The target is a response regulator receiver domain-containing protein from Arcticibacter.

Target sequence: MTKKVVIIERDRDILEVVSYILVDAGYAVSAIGPEDVTLEYIISEKPNLILLDVINISKEGTALCKAIKDNPELGKIPVVALSTHLKPQLIKETCADDVMKKPFDIDELLQIVEEHI

Starting binder sequence: QLSEEEKLEIIKEMLEEAYKKVRRAKNIKELKAIIKELKSNVNNDVVKRALRRVLERPAKNLKLFKKYLKFIIKSLEEQLKQLEEEKKKKKQ

Predicted structure:
Amino acid sequence: MTKKVVIIERDRDILEVVSYILVDAGYAVSAIGPEDVTLEYIISEKPNLILLDVINISKEGTALCKAIKDNPELGKIPVVALSTHLKPQLIKETCADDVMKKPFDIDELLQIVEEHI
Amino acid sequence: QLSEEEKLEIIKEMLEEAYKKVRRAKNIKELKAIIKELKSNVNNDVVKRALRRVLERPAKNLKLFKKYLKFIIKSLEEQLKQLEEEKKKKKQ
């Protein structure tokens, strides 16, 4: 069974690079911007892992992350935050199952996905 | 003797120049030169580690390598914005 990753990221270059790396590694990938995403969309994609851009720990910055974890159909799906935050542990303490600090290399991406998916 | 604010502005300008160089680069050799210049001019261990890892993993084609470098540079610019925002909050 092919494992599926949903990536939610505003930057098109990051979306394309991460999608390419994950597809090359054998994952199915659905990539979408935060302006277009809904919980219903994520549910319909049936992901095994969610990569989510989280800029900061404000209410607005963590809203989608918390909504996913609080949703009965999505809450058990691992969420790995992608963030430039200077103190990434705060994101993990707030909503996500793990955090990957930007910038990251290809091996770091593949390792953290394998660890959680 | 430069203030913290002046140091951040110099780094911001350097990243903007690096982004323009990445966009205009014609081959992988030029991209590697840009990475080496960034690595020698940025005094940040996380950035140095990220740039070193990019040099250790040669890209298969120029287009993908350019996108990856743009991602690195944009991530650094976002980190600088956070530092600027934190300093503004402390001025209050």

Every structure and binding outcome below comes from computational prediction, and none is measured.

Round 1 tries R53T, in the binder's third helix. The starting design has no reliable docking position, so R53 cannot be assigned a partner. The substitution is predicted to enhance affinity, and it becomes the running best, or template. T53 rests against target I106. A short, branched side chain may fit beside that hydrophobic residue more easily than a long, charged one.

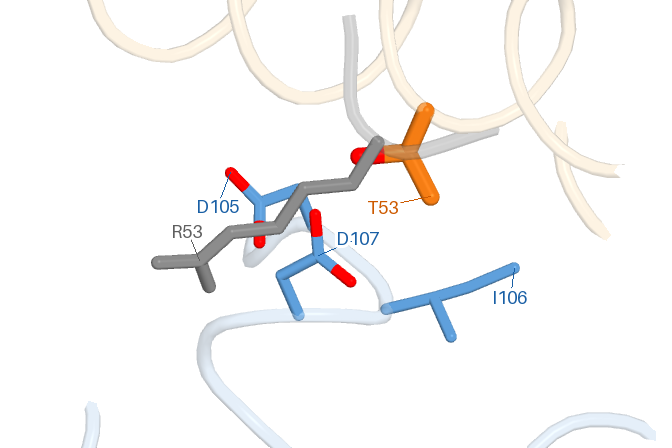
R53T near target D105, I106 and D107, with the old binder laid onto the new pose (old side chain gray, new one orange, target residues blue). These views use one predicted model apiece and draw its polar contacts as dashes; only those that persist from model to model count as bonds in the text.

Round 2 is K32R, at a second-helix lysine with no consistent target contact. Carrying it, the binder forms a modelled interaction that about matches the template's, so the template stays. R32 finds no partner either, as suits a like-for-like swap outside the interface, although binder Y68 loses touch with target I106.

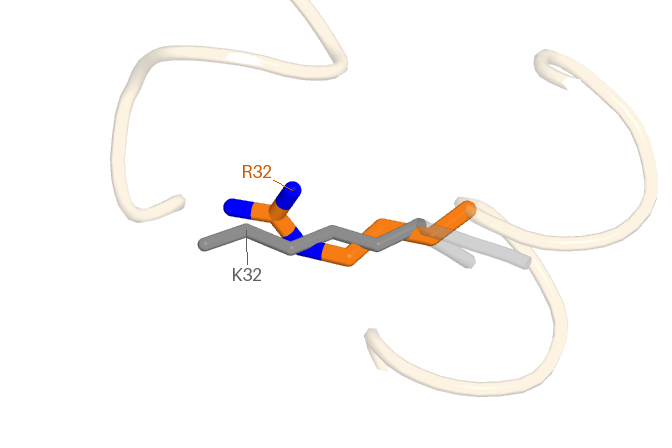
K32R, with no target residue close enough to draw.

Round 3 combines A50V+R57I+K70W+K74A. A50 grazes target F104 and D105, while the loop residue R57 lies against I106 and forms a salt bridge with D107. In the fourth helix, K70 pairs with target D13, and K74 with D11 and D13. Of the two designs, the better predicted binder is the template, which stays. The variant no longer docks reliably. Removing three positive charges that face aspartates is a likely cause, but no single mutation can be blamed.

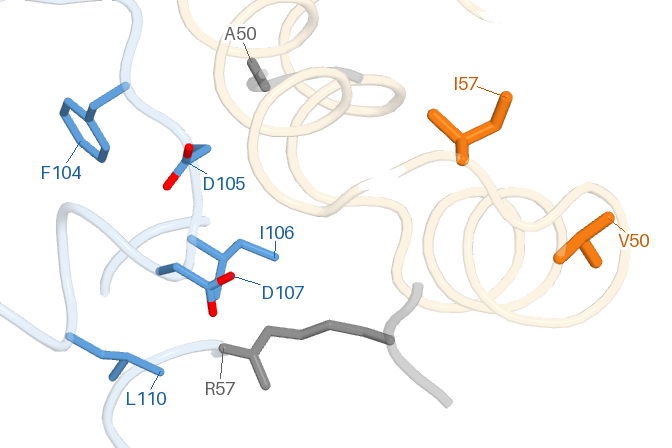
R57I and A50V, laid onto the earlier design's pose, near target F104, D105, I106, D107 and L110.

Round 4 tests V46M in the third helix, where the valine touches target P103. The variant shows essentially unchanged predicted binding and is not kept. Methionine reaches target K101 as well as P103, but the extra reach apparently adds little.

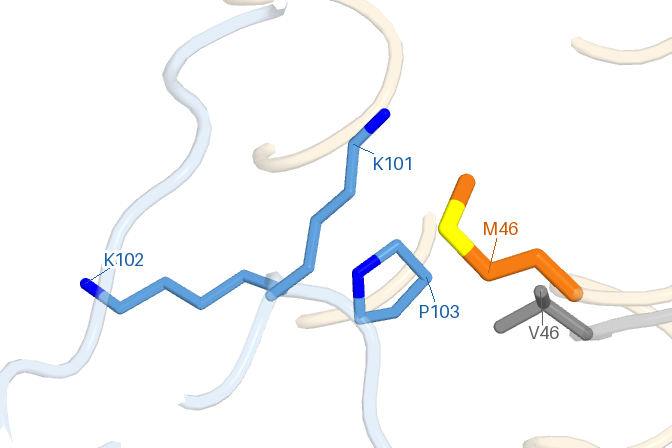
V46M beside target K101, K102 and P103.

Round 5 makes V54A+K63G, in the third and fourth helices. Neither original residue has a lasting contact with the target. The model gives roughly unaltered binding, and the template stays. Both smaller replacements also remain out of contact, which probably explains the tolerance. Binder R49 comes to touch target D105, with no evident benefit.

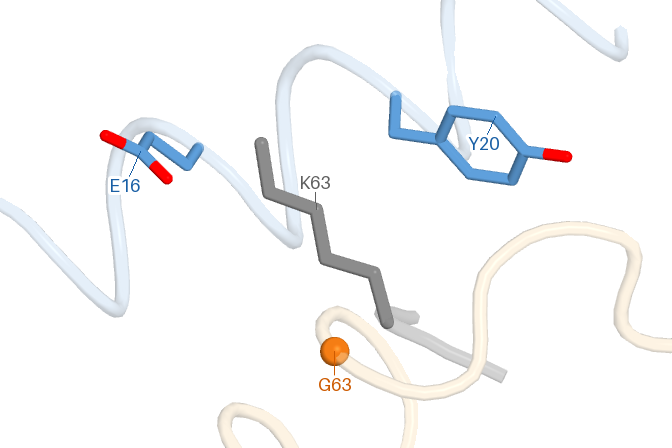
K63G with target E16 and Y20.

Round 6 changes the fourth helix with F71S+E78S+Q79I+L83E. F71 sits against target I14, K102, P103 and F104. E78 forms a salt bridge with R10 and touches T84, Q79 hydrogen-bonds to the K102 backbone, and L83 meets L86. The substitutions are predicted to enhance affinity, and all four enter the template.

S71 keeps only the I14 contact, S78 hydrogen-bonds to T84, I79 leans on that same threonine, and E83 still meets L86. Binder Y68 gains contact with target F104, and binder N61 hydrogen-bonds to target Y20. Binder K70 loses its salt bridge to D13, and Q82 its hold on L86. Removing the bulky phenylalanine may let the helix settle better, though the credit belongs to the group.

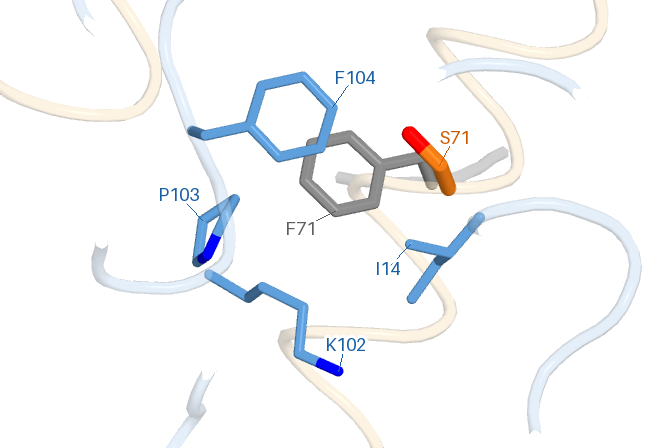
F71S with target I14, K102, P103 and F104.

Round 7 is N61K, at the loop asparagine that touches and hydrogen-bonds to target Y20. With lysine there, the computed interaction is weaker than the template's, so N61 stays. K61 only brushes Y20. Binder T53 also loses a hydrogen bond to target D105, and R57 its contact with I106. New contacts along the fourth helix apparently do not make up for these losses.

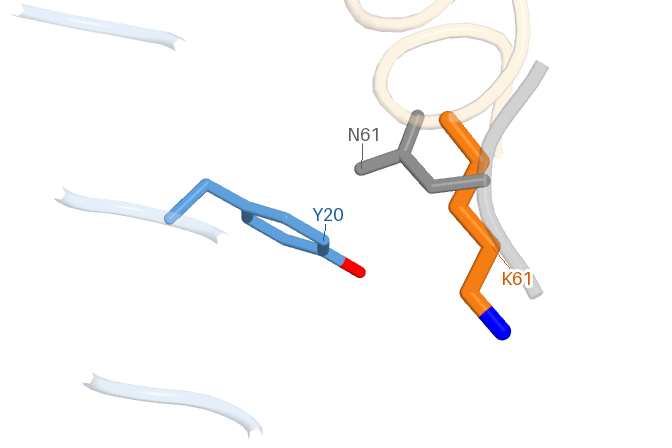
N61K beside target Y20.

Round 8 tries I72M, where the fourth-helix isoleucine rests on target P103. Between template and variant, the prediction favors the variant, which takes over. M72 keeps the proline contact. Binder A50 and T53 now lie against target D105, and T53 trades I106 for D107. A flexible, unbranched side chain may cover the proline while letting the neighboring helix seat better.

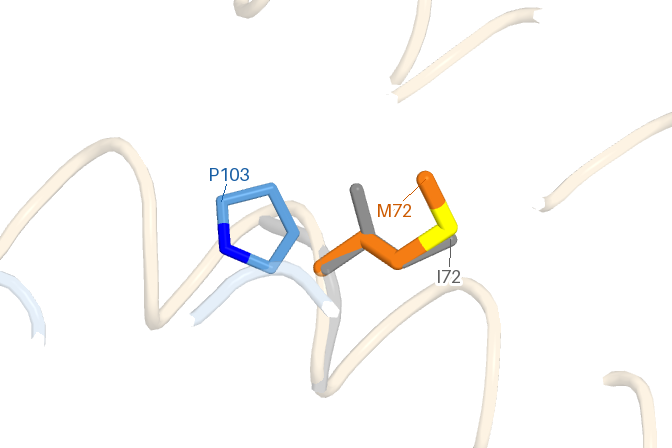
I72M beside target P103.

Round 9 tests S71M, at the serine touching target I14. The variant shows reduced predicted binding and is dropped. M71 reaches I14, V17 and F104, but binder Y68 loses its packing against F104, and T53 loses its D105 hydrogen bond and D107 contact. Bulk here seems to displace more useful interactions, consistent with the earlier gain when F71 was among the residues replaced.

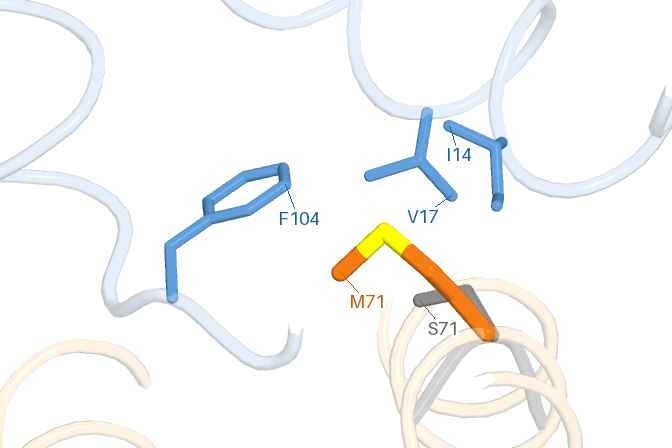
S71M with target I14, V17 and F104.

Round 10 combines A50N+Y68I+K74E+L76Y. A50 touches target D105, and L76 touches P103. Y68 lies across V17, F104 and I106 and hydrogen-bonds to the F104 backbone, while K74 forms salt bridges with D11 and D13. The model gives severely impaired binding, so the template stands.

N50 makes backbone hydrogen bonds to F104 and I106, and Y76 still meets P103. However, I68 retains only V17, and E74 puts a negative charge next to D11. Binder R49 also loses its salt bridge to target E108. The missing tyrosine and the reversed charge are both plausible causes, and this round cannot separate them.

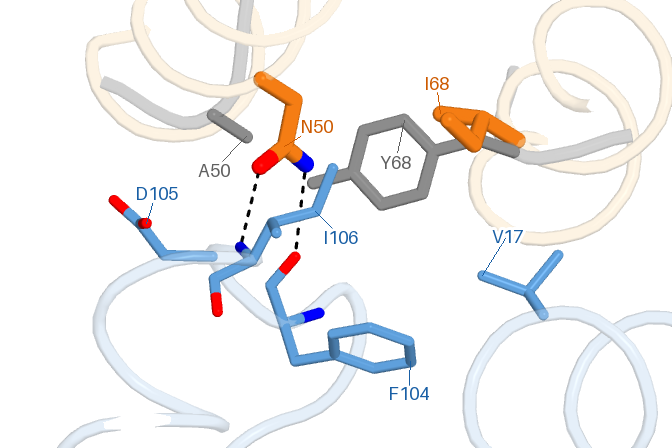
Y68I and A50N with target V17, F104, D105 and I106.

Round 11 makes V47I+K74R. V47, in the third helix, only just reaches target P103, and K74 pairs with D11 and D13. These substitutions are predicted to enhance affinity, and both are carried forward. I47 makes fuller contact with the proline, and R74 keeps both salt bridges. Binder L64 now touches target V17, and K67 touches D13 and E16, while K70 leaves D13. The extra carbon at 47 could help, as could arginine's broad charged group spanning the aspartates.

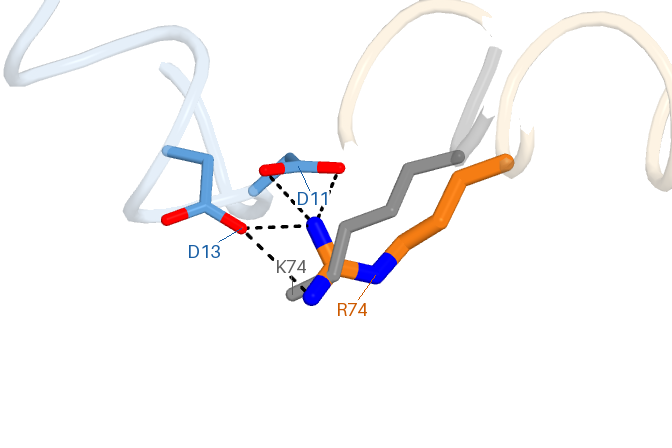
K74R with target D11 and D13.

Round 12 is R74L, at the arginine bridging target D11 and D13. Carrying leucine, the binder forms a far weaker modelled interaction than the template, which is retained. L74 merely grazes D11 and cannot pair with either acid. As a lone mutation, this is the clearest evidence that position 74 needs a positive charge, and it fits the poorer results of the variants containing K74A and K74E.

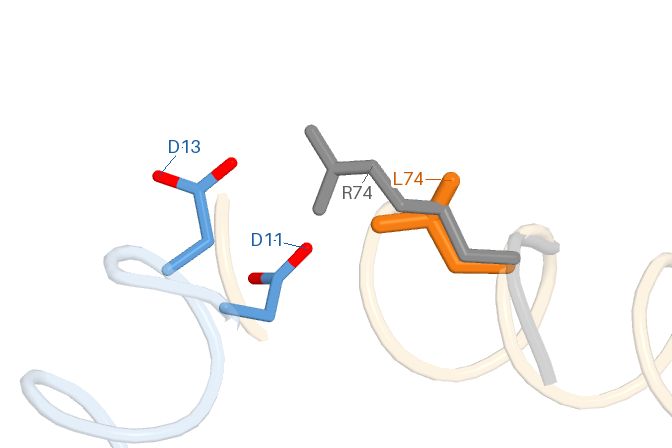
R74L with target D11 and D13.

Round 13 tries N61M+Y68T. By now N61 only skims target Y20, while Y68 still covers V17, F104 and I106 and bonds to the F104 backbone. The better predicted binder is the template by a wide margin, and it stays. M61 lies against Y20, but T68 hardly reaches V17. The binder shifts, bringing its Y19 and V22 onto the target's P103 to D105 stretch and pulling R57 off I106 and D107. Losing the tyrosine as an anchor is the likelier cause, though it is not tested alone.

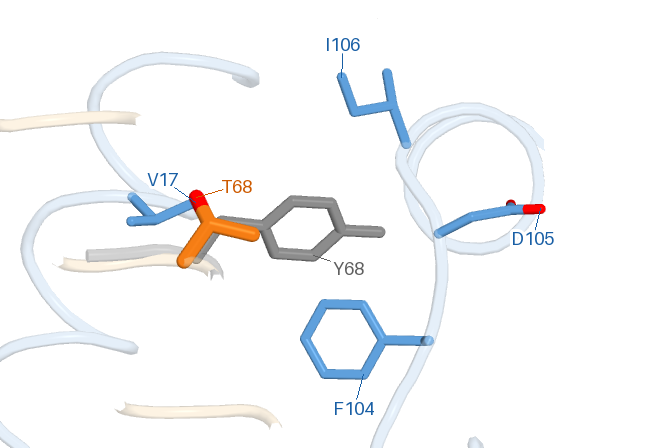
Y68T with target V17, F104, D105 and I106.

Round 14 tests N41D, at a second-helix position with no regular target contact. The variant shows greatly reduced predicted binding and is discarded. D41 has no partner either, yet binder R57 loses its salt bridge to target D107. Added negative charge may be unfavorable near this acidic site, but the contacts do not account for so large a drop.

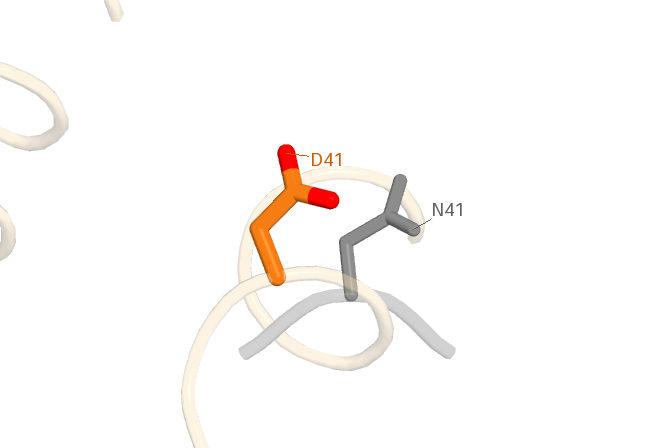
N41D, with no target residue close enough to draw.

Round 15 is R23K, in the first helix, where the arginine makes no sustained contact with the target. The model gives impaired binding, so R23 stays. The lysine is also out of contact, and nothing at the interface explains the result.

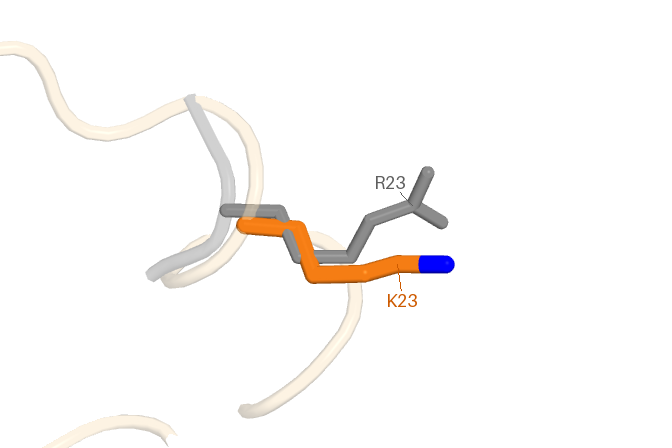
R23K, with no target residue close enough to draw.

Round 16 combines R49Q+K60I+Y68Q+M72G. R49 forms a salt bridge with target E108, the loop residue K60 has no steady partner, Y68 spans V17, F104 and I106, and M72 covers P103. The substitutions are predicted to reduce affinity sharply, and none is kept. Q49 touches D105 in place of the salt bridge, and I60 brushes Y20. Q68 only skims V17 and F104, and G72 scarcely meets P103. The combined loss of hydrophobic cover and a charge pair probably explains the fall.

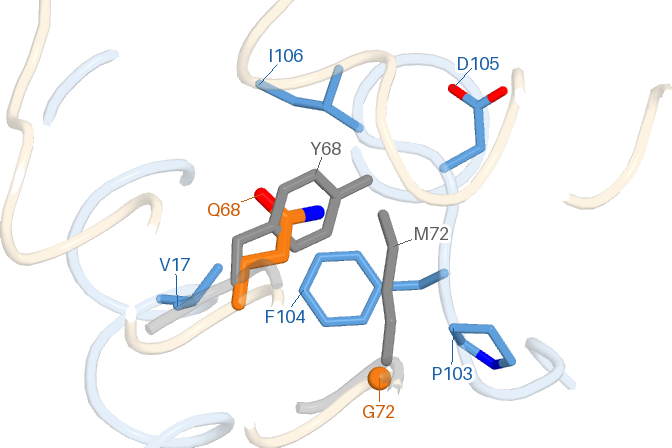
Y68Q and M72G with target V17, P103, F104, D105 and I106.

Round 17 tries E84K, at a fourth-helix glutamate with no consistent target contact. With this mutation, the computed interaction is stronger than the template's, and the variant replaces it. K84 has no partner either, so contacts do not explain the gain. A more positive binder may simply suit an acidic target.

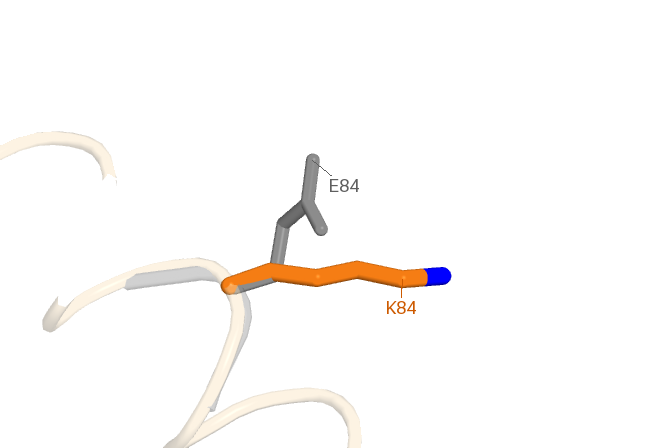
E84K, with no target residue close enough to draw.

The best design overall carries V47I+R53T+F71S+I72M+K74R+E78S+Q79I+L83E+E84K. It has a confidently modelled interface and is predicted to bind far better than the start.

Final binder sequence: QLSEEEKLEIIKEMLEEAYKKVRRAKNIKELKAIIKELKSNVNNDVIKRALRTVLERPAKNLKLFKKYLKSMIRSLESILKQEKEEKKKKKQ

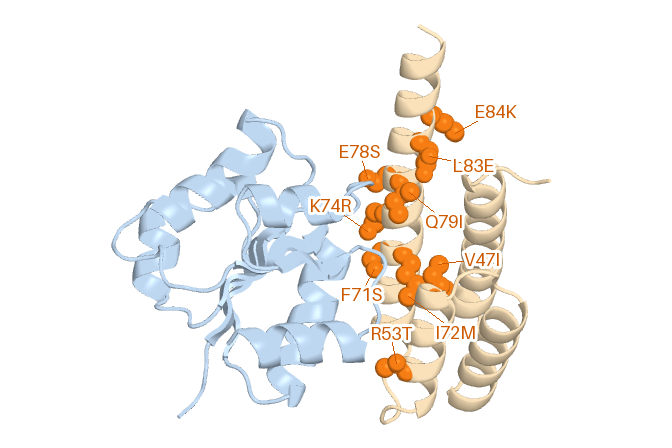
The final complex, with the target pale blue, the binder pale orange and side chains that differ from the start as orange spheres.

For this target, the predictions favor a hydrophobic center bordered by positive charges. Binder Y68 covers target V17 and I106 and hydrogen-bonds to the F104 backbone. Every variant replacing it fares far worse, though each has other mutations too. Nonpolar I47, M72 and L76 surround target P103, V46 meets F104, and L64 lies against V17 and Y20. Around them, binder R74 pairs with target D11 and D13, K67 with D13 and E16, R57 with D24 and D107, and R49 with E108.

Small hydroxyl side chains suit the remaining spots: binder T53 bonds to target D105, S71 fits against I14, and S78 bonds to T84, with Q82 extending the hydrogen bonding to the T84 and L86 backbone. The predictions argue against an uncharged or acidic residue at 74, bulk at 71, a smaller residue at 68 and lysine at 61. They also favor keeping N41 and R23, even though neither steadily touches the target.